# Fitting a minibinder to a Streptomyces toxin

An aspartate juts from a helix of our target, a Streptomyces RelE/ParE family toxin of a type II toxin-antitoxin system. Farther along lie leucines, a glutamate and a proline-rich loop.

Target sequence: MSELYQVELEPEVTQWLDGLSDKHFGKVDDASGLLAELGPAMPMPLARPLRDGVWELRLVLGDIDARITYWIAPDRRIVFLTWFRKTQQHEEKQIARAVLARKQCEAEHGPADADFHRSASNGGMP

Starting binder, 84 residues: DMTVAEKLRSLLERVENGEGSDEEYLEELKEIVKDAKEASKSKPEEERKNFEAFLDGIVRLFERGISKRMKIYILSAMLEVLEN

Co-folded model of the target and the binder:
């Protein structure tokens, strides 16, 4: 009965992940797996709603307090939009950037977007 | 008489040290989840429902059979939620 959410990555997040150590990438992979199971049930402090349908996923990668912004799109899809290092309590520029990325992503998923292959789906969960 | 968080920390340590079986971990986790749900009854209904869904999702992941690394991650995440 519990079908996993499919996690998709915008290019900014893919590029960031490519630069991570294997250890740090593993932490992101673990967090994304939990989010894929839970979707909207992912609770504070692991996930926090921002605005306009955008959420942030909290990660600690060594000394970096990282955030991945995401939205839950139709058909059980979760799209990772942007990332940033949390350095202050209120990150309005980062939130605005993520909201814009969501709107652009949503617009690009029009009726004919059949060529998009930005998913990390080649990593099967056992 | 241990708190929910103390029981969870004890389970996490045993998983980290390889002390026990997956069946034992799952049974212990289910007891911890039961206690956590009981402790959450004072929450507003929507928060309680979300919290219970989170706990149920964790149990489902353990039932599927997940790696030691993933068990450690999930139990640590669960601790963070309970302590914050």
């Amino acid at each position: 009965m519990s079908e996993l959410y499919q996690v998709e990555l915008e290019p900014e997040v893919t590029q960031w992940l490519d630069g991570l150590s294997d250890k740090h990438f593993g932490k992101v992979d673990d967090a994304s797996g939990l989010l894929a199971e839970l979707g909207p049930a992912m609770p504070m402090p692991l996930a926090r709603p921002l605005r306009d349908g955008v959420w942030e996923l909290r990660l600690v990668l060594g000394d970096i307090d990282a955030r991945i912004t995401y939205w839950i799109a139709p058909d059980r899809r979760i799209v990772f939009l942007t990332w940033f290092r949390k350095t202050q309590q209120h990150e309005e520029k980062q939130i605005a950037r993520a909201v814009l990325a969501r709107k652009q992503c949503e617009a690009e998923h029009g009726p004919a977007d059949a060529d998009f292959h930005r998913s990390a789906s080649n990593g099967g969960m056992p | 008489d241990m708190t929910v968080a103390e029981k969870l920390r004890s389970l996490l340590e045993r998983v980290e040290n390889g002390e026990g079986s997956d069946e034992e971990y799952l049974e212990e986790l289910k007891e911890i989840v039961k206690d956590a749900k009981e402790a959450s009854k004072s929450k507003p209904e929507e928060e309680r429902k979300n919290f219970e869904a989170f706990l149920d999702g964790i149990v489902r992941l353990f039932e599927r059979g997940i790696s030691k690394r993933m068990k450690i991650y999930i139990l640590s995440a669960m601790l963070e939620v309970l302590e914050n």

That aspartate is D30, and the binder approaches it and its neighbours with helices 3 and 4. Every structure and outcome here is a computed prediction, with no assay behind it. Each mutant carries one swap and is compared with the reference, the best design so far.

## 1. V81I

Binder V81, on helix 4, rests against target P43 and L46. What does one more carbon do? The mutant ranks far worse, and no reliable bound arrangement emerges. The fit against this loop may be too close for isoleucine.

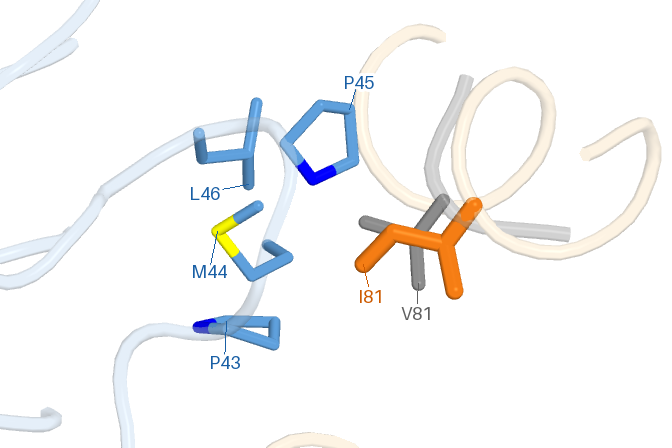
V81I overlaid on the reference pose beside target P43, M44, P45 and L46, with the old side chain gray, the new one orange and target residues blue. In every panel, a dashed line is a polar contact in that particular model; the text counts only contacts that most of the models share.

## 2. L61M

Binder L61, on helix 3, lies against target L34 and E37. How does methionine compare? Predicted affinity rises sharply, and this mutant becomes the reference.

M61 keeps the same partners, so the contacts alone don't explain the gain, though a flexible, unbranched chain may fit them better. Elsewhere, binder R69 gains a salt bridge to target D29, while binder F54 leaves target L46 and binder E80 loses its bridge to target R58.

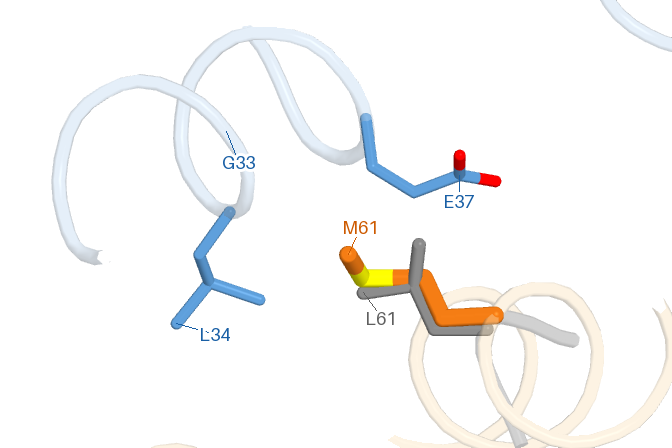
L61M with target G33, L34 and E37.

## 3. E80L

Binder E80, on helix 4, now just leans on target P45. What happens with leucine? The swap is predicted to be beneficial and is carried forward. L80 also sits on P45, whose nonpolar ring probably suits a hydrocarbon better than an unpaired carboxylate.

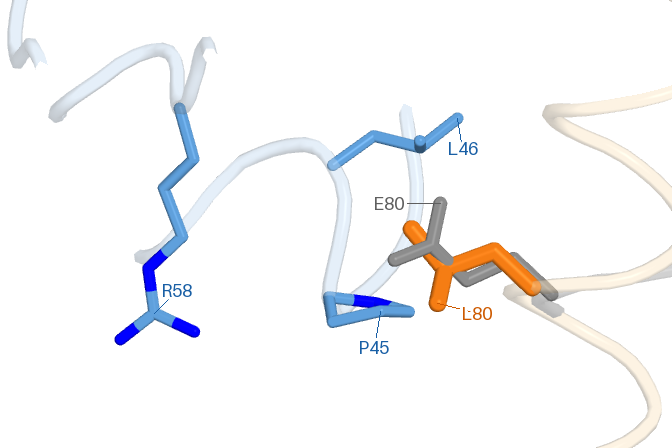
E80L with target P45, L46 and R58.

## 4. E16Q

Binder E16, on helix 1, makes no lasting contact with the target. Does its charge matter? The ranking holds level, and the reference stays. Q16 is equally uninvolved, which probably explains the indifference.

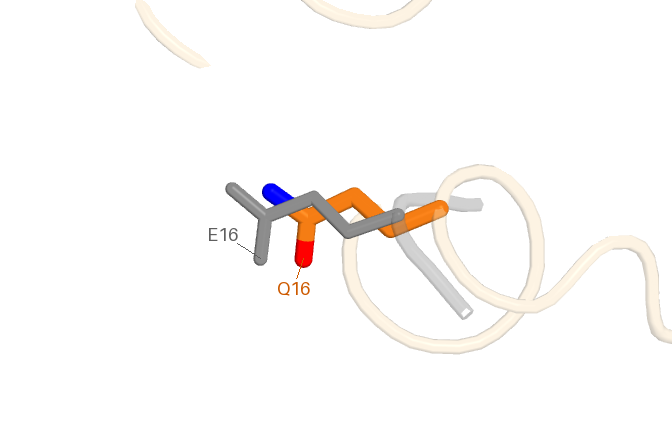
E16Q, with no target residue near enough to draw.

## 5. N50F

Binder N50, on helix 3, grazes target A41. How does an aromatic ring fare here? The mutant ranks worse. F50 only brushes target P40 and A41, and these slight contacts don't account for the drop.

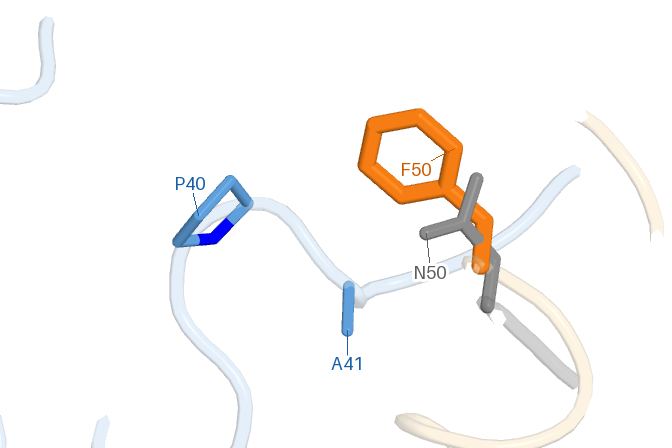
N50F with target P40 and A41.

## 6. R69Y

Binder R69, on helix 4, forms salt bridges with target D29 and D30 and lies against D30. What does tyrosine make of this spot? Predicted affinity falls steeply. Y69 hardly reaches D30, and the bridges are gone. A bulky, uncharged ring seems a poor match for this acidic patch.

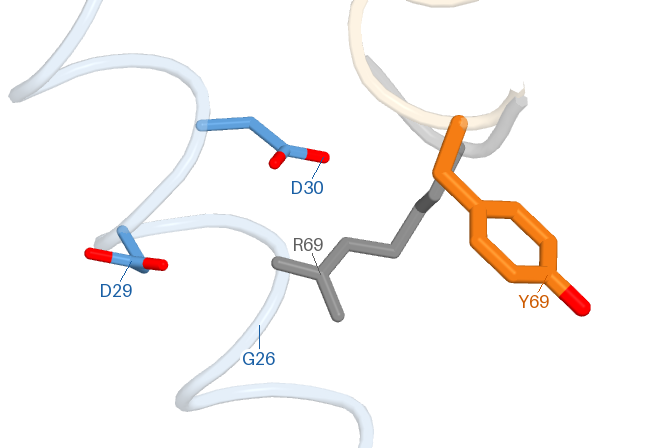
R69Y with target G26, D29 and D30.

## 7. G57Y

Binder G57, on helix 3, lightly touches target E37 and L38. What follows from putting tyrosine there? The swap is predicted to be strongly deleterious. Y57 presses against target S2 and L38, while binder R60 loses its salt bridge to E37. The ring probably crowds a place where the helices approach closely.

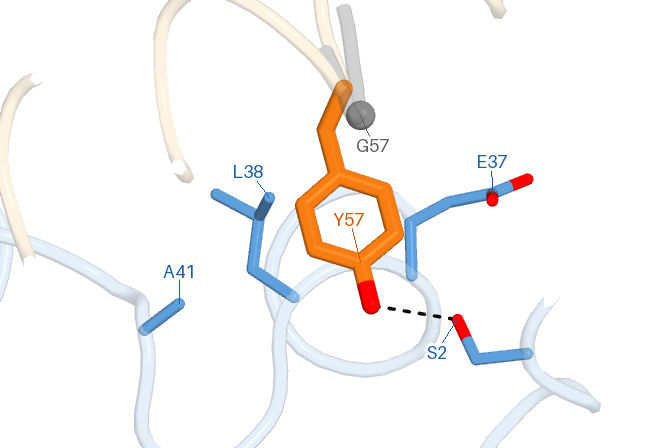
G57Y with target S2, E37, L38 and A41.

## 8. M70E

Binder M70, on helix 4, rests on target D30. How is glutamate received? The swap is predicted to be neutral and is not kept. E70 brings like charge close to D30, and binder R60 settles against target E37. Any repulsion may be softened by water or by neighbouring binder R69.

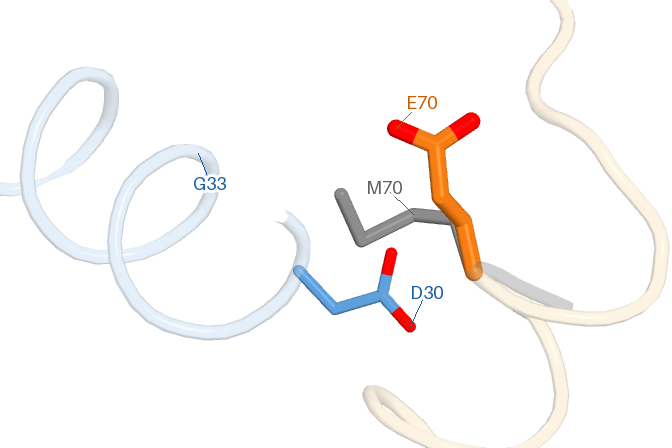
M70E with target D30 and G33.

## 9. I58T

Binder I58, on helix 3, just reaches target L34. What about the smaller, polar threonine? The mutant ranks about the same. T58 has no steady target partner, and binder R60 again leans on target E37. The lost contact apparently contributed little.

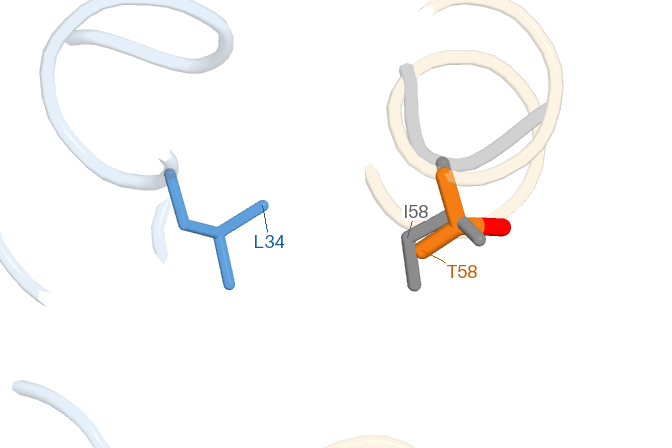
I58T with target L34.

## 10. M70R

Return to binder M70, lying against target D30. What does a positive charge do? This mutant ranks better and takes over as the reference. R70 still lies against D30, adds salt bridges to D29 and D30, and hydrogen-bonds to the D29 backbone. These new polar contacts, which neither methionine nor glutamate supplies, probably explain the gain.

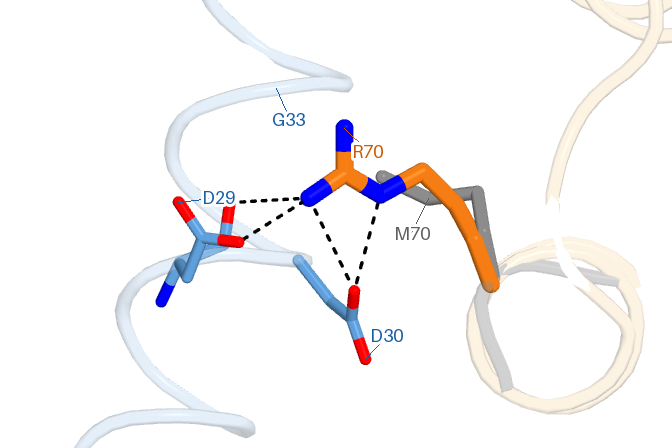
M70R with target D29, D30 and G33.

## 11. S40A

Binder S40, on helix 2, has no regular partner on the target. Does alanine, a good helix former, make a difference? Predicted affinity is essentially unchanged. Binder R60 comes to rest on target E37, but A40 itself stays out of the interface, the likely reason so little happens.

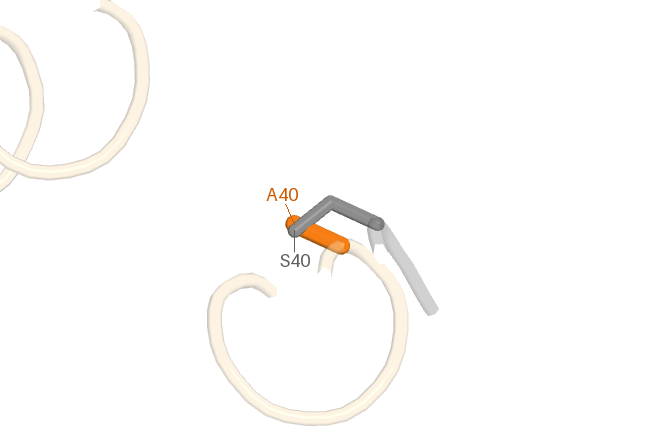
S40A, with no target residue in drawing range.

## 12. N50W

Binder N50 still only skims target A41. Where does tryptophan leave the design? It ranks level with the reference, which stands. W50 lies against target P40 and A41, and binder R60 against target E37. That fuller contact might offset whatever a ring costs here, explaining why tryptophan breaks even where phenylalanine does not.

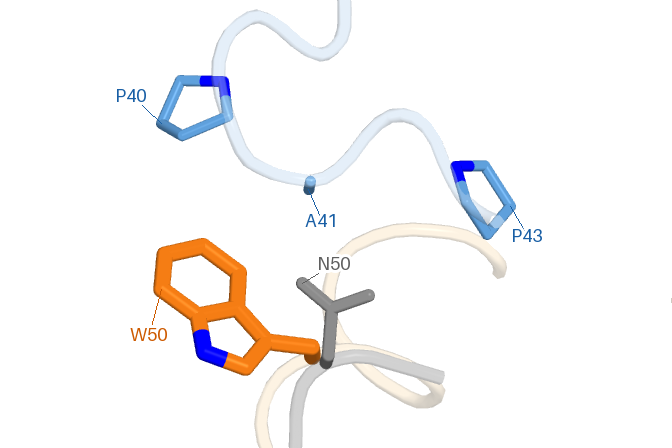
N50W with target P40, A41 and P43.

## 13. R60L

Binder R60, on helix 3, hydrogen-bonds to target S2 and forms a salt bridge with target E37. What if leucine takes its place? The swap is predicted to be neutral. L60 gives up both interactions and merely grazes E37. Perhaps they are worth little against competing water, or binder R64, which also pairs with E37, suffices.

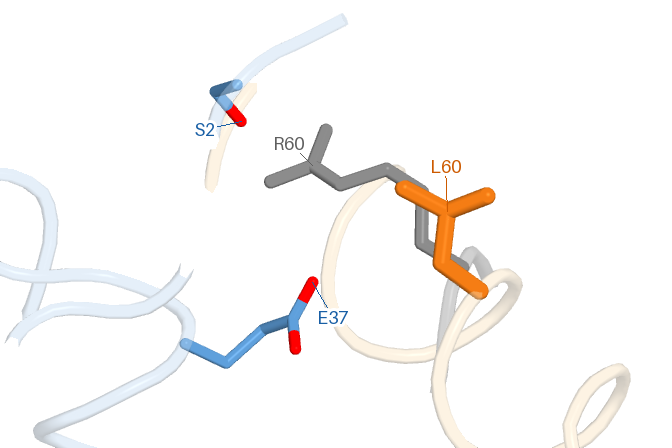
R60L with target S2 and E37.

## 14. R60Q

Take the same binder R60, bonded to target S2 and E37. How does polar, uncharged glutamine do? The ranking barely moves. Q60 touches both only faintly. Together with leucine, it suggests that this position tolerates quite different chemistry.

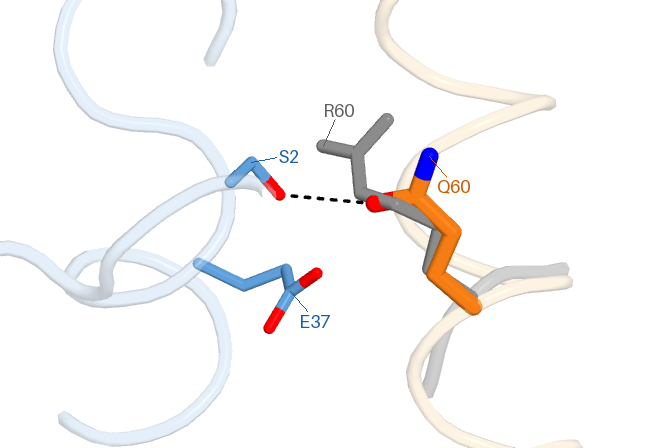
R60Q with target S2 and E37.

## 15. R69S

Binder R69 now lies against target G26 and D30, with salt bridges to D29 and D30. What is the effect of serine? Predicted affinity holds steady, and arginine stays.

S69 hydrogen-bonds to D30, and neighbouring binder R70 may supply enough positive charge. Tyrosine was tried before R70 arrived, so its large penalty could reflect bulk, lost charge or both.

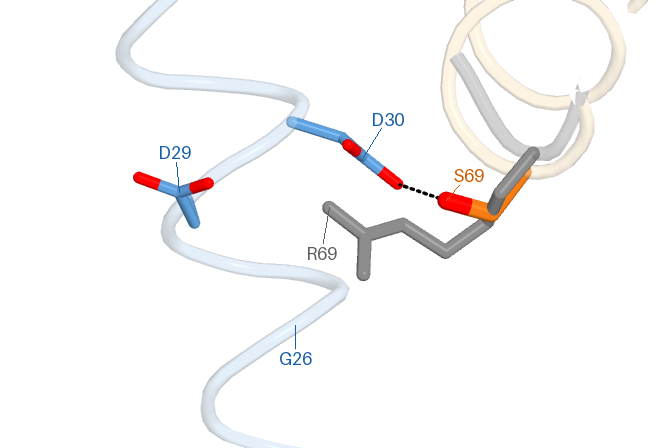
R69S with target G26, D29 and D30.

## 16. R64Q

Binder R64, on helix 3, forms a salt bridge with target E37. What changes with glutamine? The mutant ranks alongside the reference. Q64 scarcely meets E37, while binder R60 moves in against it. Either arginine may cover for the other, although no mutant removes both.

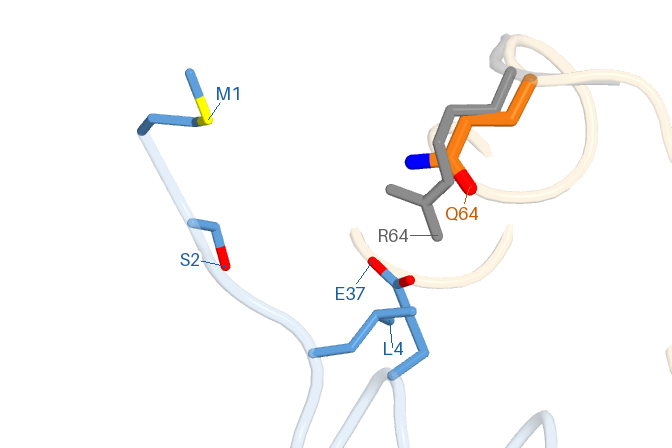
R64Q with target M1, S2, L4 and E37.

## 17. Y73K

Binder Y73, on helix 4, spreads over target D30, A31 and L34. How does lysine serve beside the aspartate? The mutant ranks far worse.

K73 keeps only the contact with D30. Binder R69 loses its packing on target G26 and D30 and its bridge to D29, while binder R64 picks up target L4. A thin, charged chain probably cannot replace the ring's broad cover of nonpolar A31 and L34.

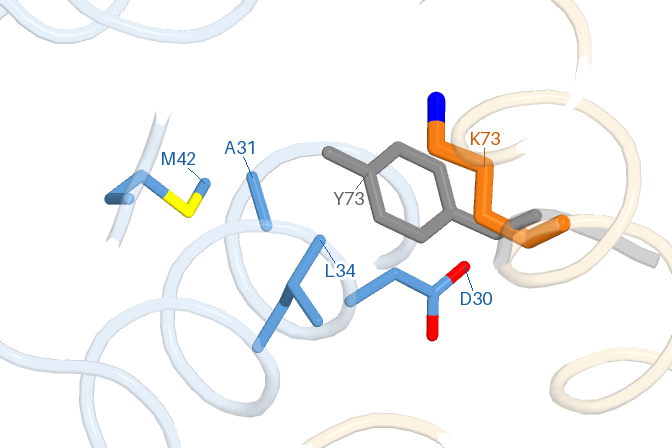
Y73K with target D30, A31, L34 and M42.

## 18. G57Y

Binder G57 still brushes target E37 and L38. How does tyrosine fare now that the reference carries R70? Predicted affinity falls a long way.

Y57 lies against E37 and L38, but binder M61 leaves target L34, R69 stops packing on target D30, and R70 loses its hydrogen bond to the target D29 backbone. As before, the ring seems to gain local contact by disturbing the wider fit.

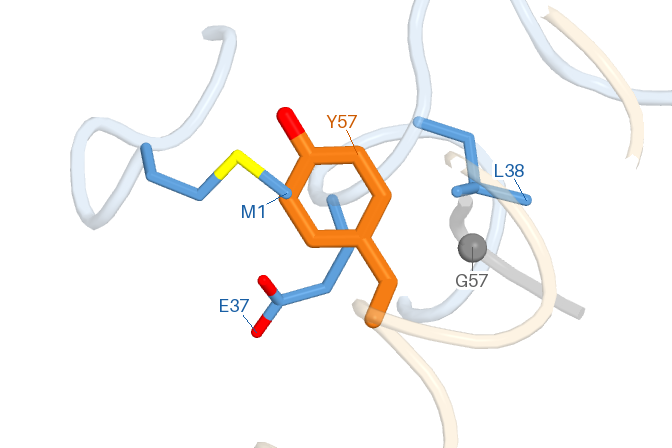
G57Y with target M1, E37 and L38.

## What this target wants

The best design carries L61M, E80L and M70R. It ranks far better than the start, and its interface is predicted with confidence.

Final sequence: DMTVAEKLRSLLERVENGEGSDEEYLEELKEIVKDAKEASKSKPEEERKNFEAFLDGIVRMFERGISKRRKIYILSAMLLVLEN

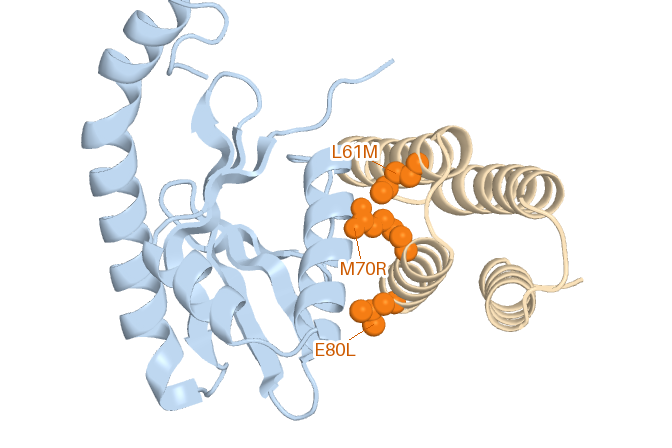
The final complex, target pale blue and binder pale orange, with side chains that differ from the start as orange spheres.

The predictions favor a nonpolar centre, with binder M61 against target L34 and E37, and the ring of binder Y73 across target D30, A31 and L34. At the proline-rich loop they favor leucine at binder position 80, on P45, and valine at 81, on P43 and L46. Binder F54, A77 and N84 also make contact, but no swap tests them.

At target D29 and D30, the predictions favor arginine at binder position 70, with arginine or serine beside it at 69. Binder R60 and R64 both pair with target E37, yet either can be replaced singly at little predicted cost.

They disfavor tyrosine in place of binder G57 or R69, isoleucine at 81, lysine at 73 and, less strongly, phenylalanine at 50. Extra bulk appears risky where the fit is already close, so a new contact has to be weighed against those it displaces.